Mutating a nanobody against a DjlA domain protein

The target is a co-chaperone DjlA N-terminal domain-containing protein from Alphaproteobacteria.

Target sequence: MFAALKTKLTSGAKRMQGKTDMLEAVCAASALVAAADGRIEDSEIEAMAKAVSANEILNTAFSAREIEGSITRMIDRANGGRVGQMGLYREIEEVAADPDAELVLMAALDIAEADGTIDDKETAVLDKVATKLGLKLSSYT

Starting nanobody, numbered sequentially: QVQLQESGGGLVQAGGSLRLSCAVSGISVSTNDMYWYRQAPGKQRELVAIITKKGNPDYADSAKGRFTISRDNTKNTVYLQMDNLKPEDTAVYYCNAHRGTTKYWGQGTQVTVSS

Predicted starting complex, target first:
């Protein structure tokens, strides 16, 4: 990640403090990306929760306990079939009016890239997340 | 300690109604997402309904239009009103919640719909 982009993300992370809806939107997006290839297995949940809570943007604004609780709930919803996943996209769309909504997409990208190469199915999910936020994924990649 | 206790199941004829209750202690239904799942014999557990901490309900396609999830914050209880029941709704229904990374389940309540 470029230094100028990293500085912008760090400044934005401080503005996220207390915005529980923004935390939930990032975790919803991350859970959807992780579920792009199918169900997230129970054996993966703890490791994924720790990886998300280690994200520097999120852990600047929120405690590890808050992040882990949020991502665990969102993973269960992502594994809940269409009803769970539609609800997660609604959580993301609900923060689109926030002036810092682009941080949701940027944090979700950062988490996905830290987890390895982003494949085509994960990219399709991120594209839909960007659209729900009123953004173009190509502007951030 | 988080405890979830379901009740209200039973035997009902097709087209009938049941109201399931989930009495909750150790967490507040007003600040946590609450879930109803069901599991029919030989099938995977499936999500039926969610009520988010904001009070927004969502339903599986099989339940939409027939089931209503709600909560009573003063009794710390979540409900599933099930109308126009069908034999394929026969299952054990479970209430579910999270506290941190820990999942909590009730013991379940049996719903049996006869034709």
């Amino acid at each position: 990640m470029f230094a100028a982009l990293k500085t912008k993300l760090t400044s934005g992370a401080k503005r996220m403090q207390g915005k529980t809806d923004m935390l939930e939107a990032v975790c919803a997006a991350s859970a959807l990306v992780a579920a792009a290839d199918g169900r997230i297995e129970d054996s993966e949940i703890e490791a994924m929760a720790k990886a998300v809570s280690a994200n520097e943007i999120l852990n600047t604004a929120f405690s590890a306990r808050e992040i882990e609780g949020s991502i665990t709930r969102m993973i269960d919803r992502a594994n809940g079939g269409r009803v769970g996943q539609m609800g997660l996209y609604r959580e993301i769309e609900e923060v689109a009016a926030d002036p810092d909504a682009e941080l949701v997409l940027m944090a979700a990208l950062d988490i996905a890239e830290a987890d390895g190469t982003i494949d085509d199915k994960e990219t399709a999910v991120l594209d839909k997340v960007a659209t729900k936020l009123g953004l173009k994924l190509s502007s951030y990649t | 300690q988080v405890q979830l206790q379901e009740s209200g199941g039973g035997l009902v004829q097709a087209g009938g109604s049941l109201r399931l209750s989930c009495a909750v202690s150790g967490i507040s239904v007003s600040t946590n997402d609450m879930y109803w799942y069901r599991q029919a014999p030989g099938k995977q557990r499936e999500l039926v309904a969610i009520i988010t901490k904001k009070g927004n309900p969502d339903y599986a396609d099989s339940a939409k239009g027939r089931f209503t999830i709600s909560r009573d914050n003063t009794k710390n209880t979540v409900y599933l009103q099930m109308d126009n029941l069908k034999p394929e709704d026969t299952a054990v229904y479970y209430c579910n919640a999270h506290r941190g990374t820990t999942k909590y389940w009730g013991q379940g309540t049996q719903v049996t719909v006869s034709s």

All structures and outcomes described here are computed predictions rather than measurements.

1. Through I to E at position 50, the binder's predicted affinity for the target falls. In CDR2, I50 only grazes target R77. Glutamate could in principle pair with that arginine, but the mutant has no reliable modelled pose, perhaps because a charge is costly to bury here. The starting sequence remains the working design.

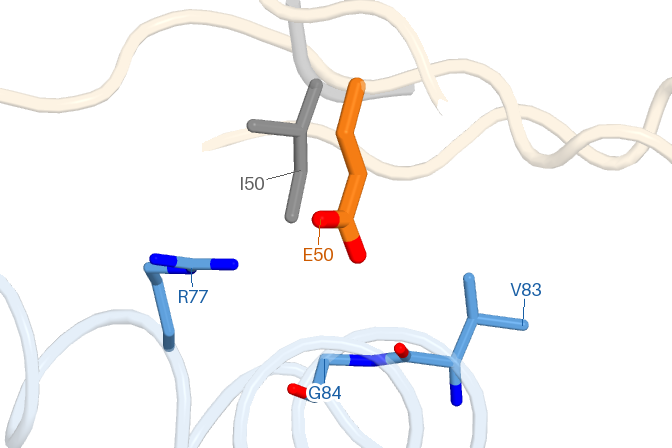
I to E at position 50, with the old side chain gray, the new one orange, and target R77, V83 and G84 blue. Here and below, any dashes link polar atoms that lie close in one sampled model; the text follows the consensus of the predictions, so the two can differ.

2. All told, the mutant with T to I at position 52 and K to Q at position 103 is predicted to bind more weakly. In CDR2, T52 brushes target R77, R90 and E91, while K103 in CDR3 forms a salt bridge with target D76. Neutral glutamine cannot keep that bridge, but the pose is uncertain and either mutation could be responsible. Both are dropped.

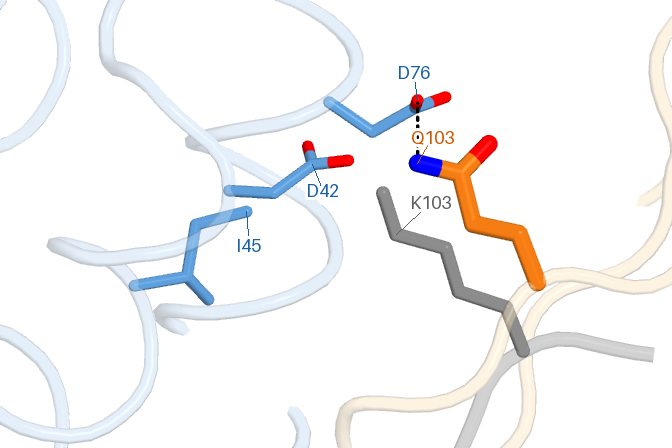
K to Q at position 103, with target D42, I45 and D76.

3. Combining Y to E at position 35 with D to Y at position 58 is predicted to be roughly neutral for binding. Binder position 35 trades packing against target R77 for a salt bridge, while position 58 makes the opposite trade at target R90. The effects may offset each other, and neither mutation is kept.

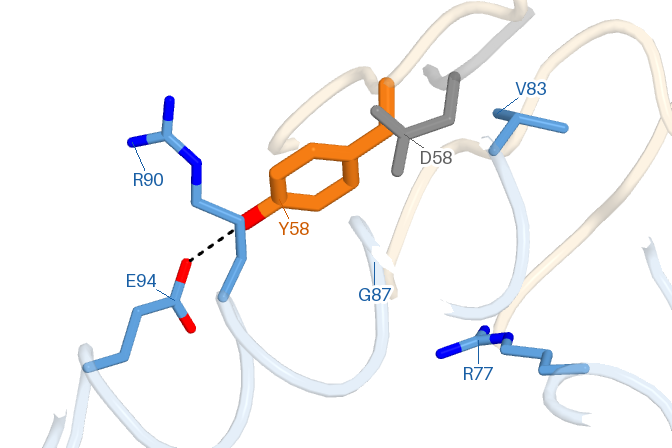
D to Y at position 58, with target R77, V83, G87 and R90.

4. With K to R at position 53, the predicted strength of binding grows. This CDR2 lysine pairs with target E24. Arginine keeps that bridge, packs against E24 and also reaches target D21, probably because its broad guanidinium group can span both acids. This mutant becomes the working design.

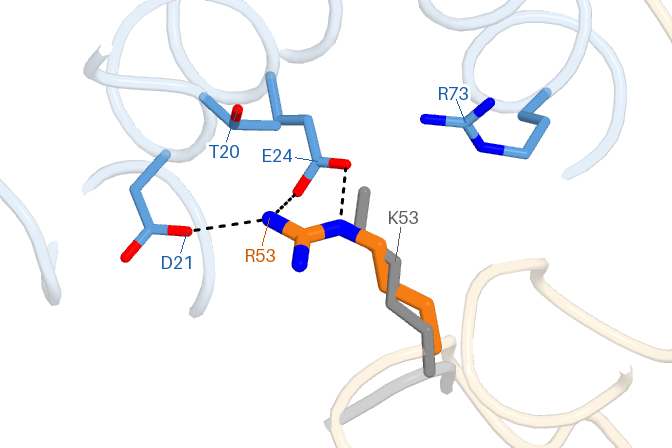
K to R at position 53, with target T20, D21, E24 and R73.

5. The binder is modified by Y to D at position 35, and its computed affinity falls sharply. The CDR1 tyrosine lies against target R77, whereas the mutant cannot be placed with confidence. Aspartate may be too short to replace that packing with the bridge glutamate makes in mutant 3. Tyrosine stays.

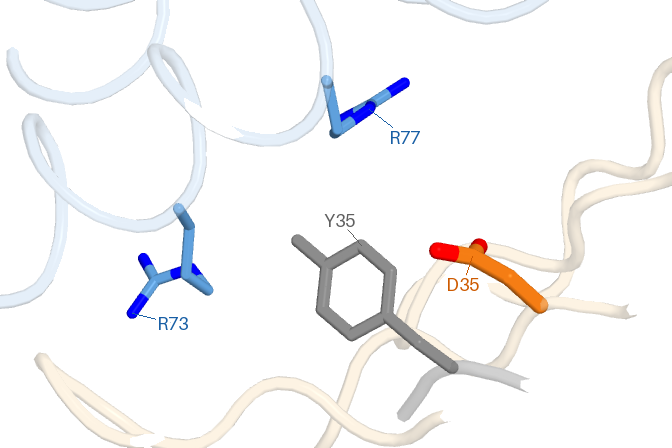
Y to D at position 35, with target R73 and R77.

6. Taken together, D to M at position 33 and T to I at position 101 give much weaker predicted binding. In CDR1, D33 bridges to target R73 and R77, and in CDR3, T101 rests against target E68 and T72. Losing the acid is a plausible cause, although no dependable pose emerges and neither mutation is tested alone. Both are discarded.

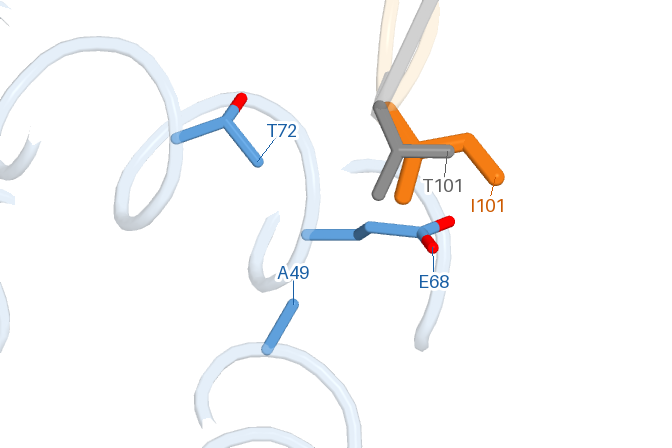
T to I at position 101, overlaid on the earlier design's pose, with target A49, E68 and T72.

7. Relative to the working design, G to R at position 100 is expected to be detrimental to binding. The CDR3 glycine's backbone hydrogen-bonds to target T72, whereas arginine merely skims target E68 and T72. Binder R53 also loses its bridge to target D21, suggesting that the added bulk shifts the interface. Glycine is retained.

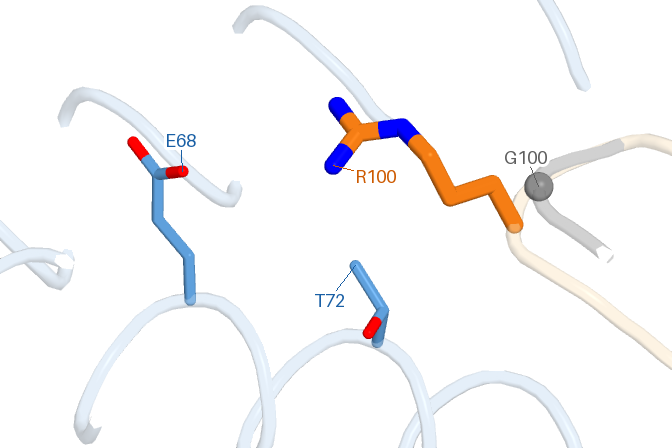
G to R at position 100, with the old binder overlaid on the new pose beside target E68 and T72.

8. For D to W at position 58, the modelled strength of binding shrinks greatly. The CDR2 aspartate pairs with target R90, an ionic contact that bulky, uncharged tryptophan cannot supply. The mutant finds no convincing pose and is set aside.

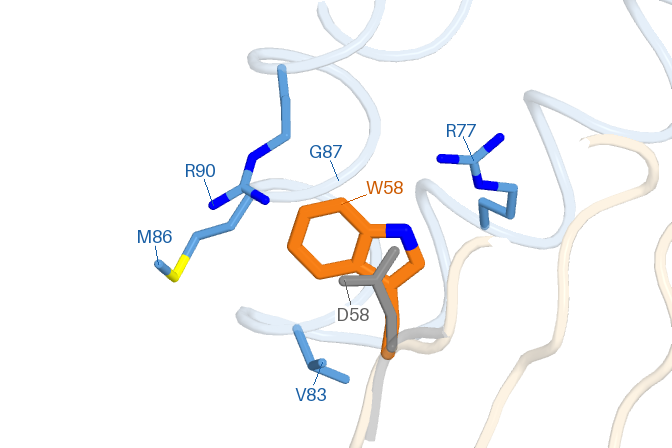
D to W at position 58, with target R77, M86, G87 and R90.

9. Through D to G at position 58, the binder's predicted affinity falls steeply. Glycine also removes the charge facing target R90, and the pose is again unresolved. Since glycine adds no bulk, crowding alone seems unlikely to explain this position's sensitivity. Aspartate stays.

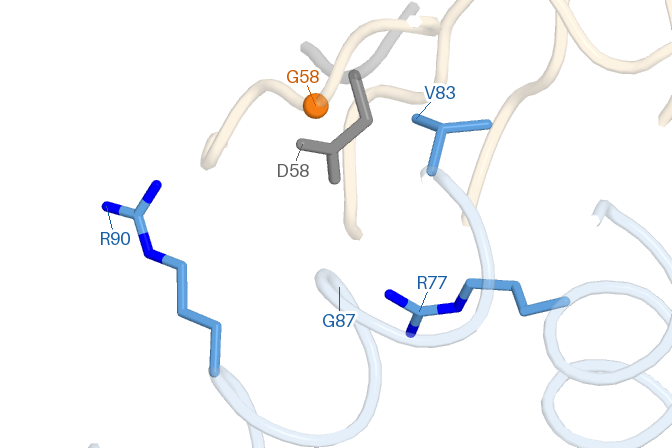
D to G at position 58, with target R77, V83, G87 and R90.

10. Overall, the mutant with N to R at position 56 and Y to M at position 59 is predicted to bind far more strongly. In CDR2, N56 hardly reaches target E94. Arginine bridges to target E91 and E94, packs against R90 and hydrogen-bonds to the G87 backbone. These gains apparently outweigh the nearby positive charges of target R77 and R90, and binder D33's lost bridge to target R73. Binder position 59 only grazes target V83 before and after, so the contacts point to R56, although its effect is not isolated. Both mutations enter the working design.

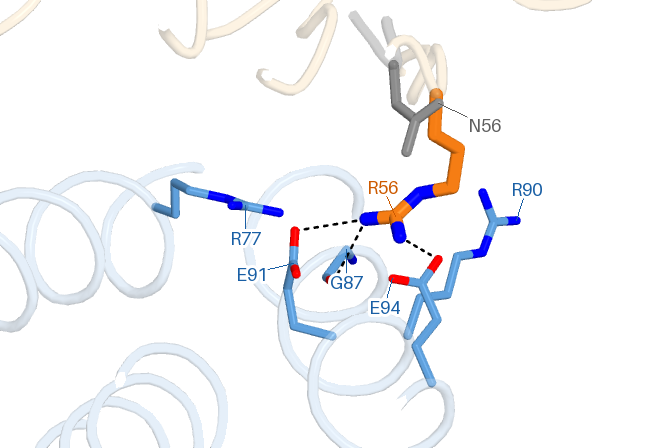
N to R at position 56, with target R77, G87, R90, E91 and E94.

11. D to F at position 58 is predicted to be highly detrimental to binding. Binder D58 now bridges to both target R77 and R90. Phenylalanine offers only packing against target G87 and R90, and binder R56 loses its hydrogen bond to the target backbone. The aspartate, which is kept, may help balance this cluster of arginines.

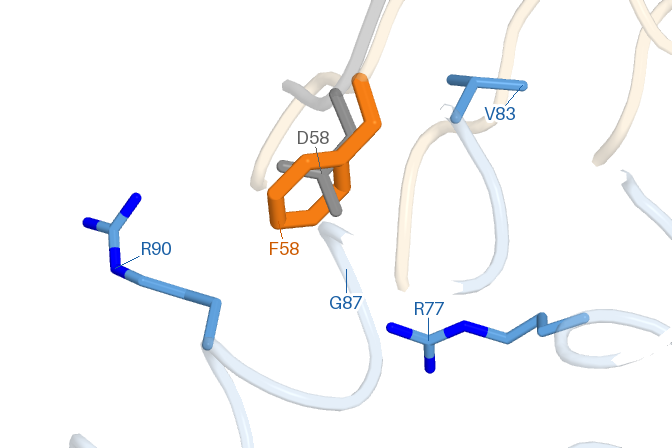
D to F at position 58, with target R77, V83, G87 and R90.

12. With H to F at position 98, the computed strength of binding grows. In CDR3, either ring lies against target T72, R73 and D76. Histidine's hydrogen bond to D76 disappears, but the binder's framework Y37 supplies one instead. A less polar ring may fit this helical surface better, and F98 joins the working design.

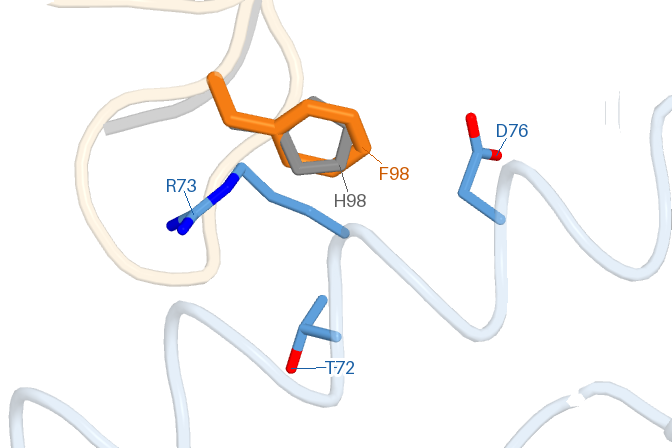
H to F at position 98, with target T72, R73 and D76.

13. The binder is modified by R to L at position 53, and its expected affinity falls. Arginine rests against target T20 and pairs with E24, while leucine scarcely meets E24. The missing charge is a likely cause, and arginine stays.

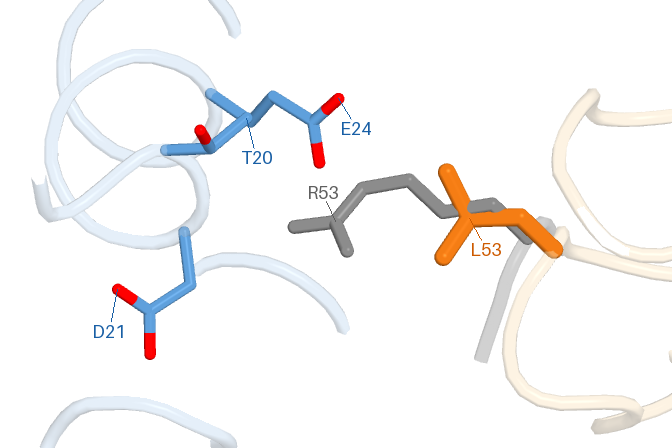
R to L at position 53, with target T20, D21 and E24.

14. All told, the mutant with Y to F at position 35 is predicted to bind about as well as the working design. Both rings pack against target R77, suggesting that the hydroxyl contributes little. The mutation is not carried forward.

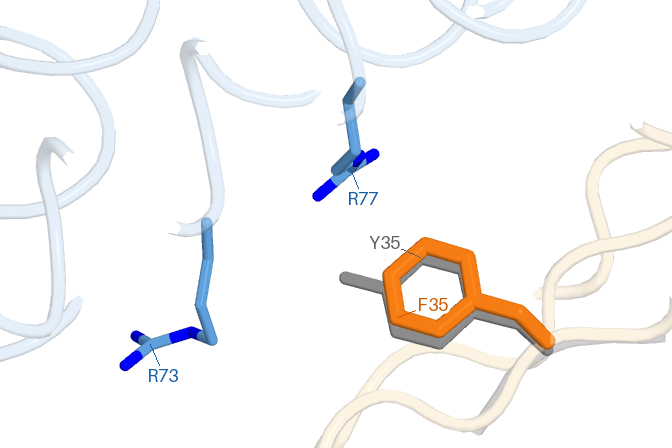
Y to F at position 35, with target R73 and R77.

15. Pairing I to P at position 50 with K to N at position 54 is expected to harm binding severely. Binder I50 by now packs against target R77, and binder K54 bridges to target E94. Proline only brushes target V83, and asparagine makes no lasting contact. Proline may also distort its strand, but the effects cannot be separated. Neither is kept.

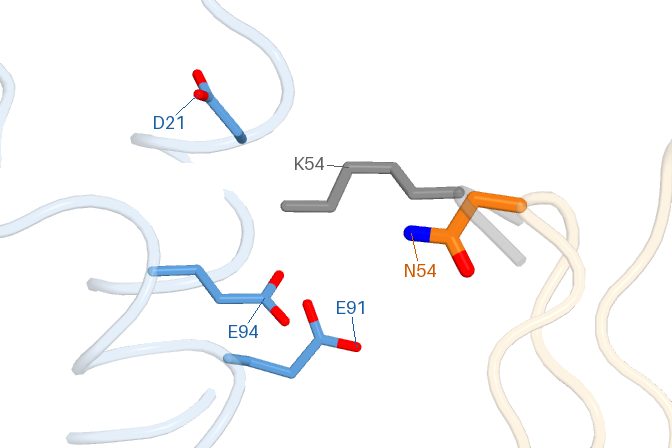
K to N at position 54, with target D21, E91 and E94.

16. For R to N at position 53 with F to Y at position 98, the predicted strength of binding shrinks greatly. Asparagine gives up the bridge to target E24. Tyrosine preserves the ring's packing and adds a hydrogen bond to target D76, though binder K103 stops packing there. The lost charge echoes mutant 13, but either mutation may contribute, and both are dropped.

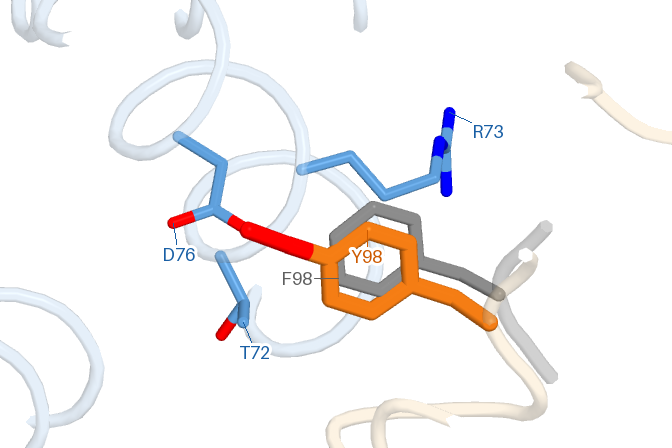
F to Y at position 98, with target T72, R73 and D76.

17. Through R to Y at position 56 and K to I at position 103, the binder's modelled affinity falls sharply. Binder R56 pairs with target E91 and E94, and binder K103 with target D76. Removing both charges plausibly explains why no credible pose remains, though their shares are unknown. The working design is unchanged.

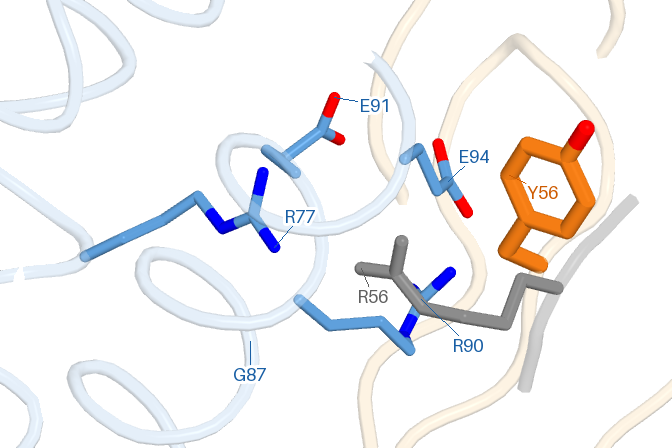
R to Y at position 56, with target R77, G87, R90, E91 and E94.

The best design carries K to R at position 53, N to R at position 56, Y to M at position 59 and H to F at position 98. It is predicted to bind far more strongly than the starting nanobody, through a confidently modelled interface.

Final sequence: QVQLQESGGGLVQAGGSLRLSCAVSGISVSTNDMYWYRQAPGKQRELVAIITRKGRPDMADSAKGRFTISRDNTKNTVYLQMDNLKPEDTAVYYCNAFRGTTKYWGQGTQVTVSS

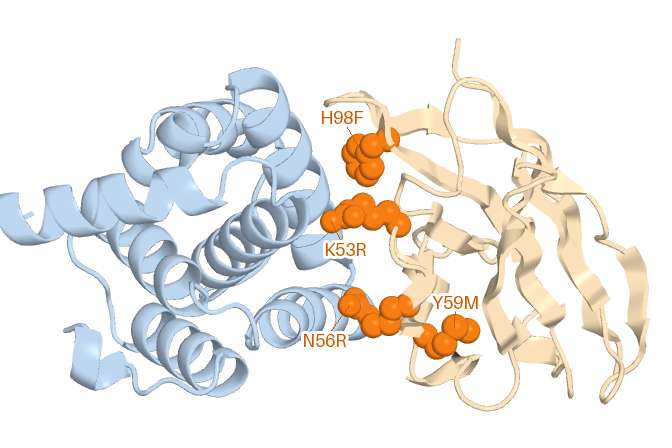
The final complex, with the target pale blue, the binder pale orange and the mutated side chains as orange spheres.

The predictions favor a binder that complements the charged patches on the target's helices. Basic side chains meet the acids: binder R53 at target E24, binder K54 at target E94, binder R56 at target E91 and E94, and binder K103 at target D76. Aspartates meet the arginines: binder D33 at target R77, binder D58 at target R77 and R90, and binder D61 at target R82.

For packing, the models favor phenylalanine at binder position 98 against target T72, R73 and D76. Against target R77, they favor tyrosine or phenylalanine at binder position 35 and isoleucine at 50, while the binder's framework L47 and A60 cover target V83.

They disfavor uncharged replacements at binder position 53, aspartate at 35, glutamate at 50 and arginine at 100. Replacing binder D58 is especially costly in the predictions, and is tolerated only when tyrosine there comes with glutamate at 35.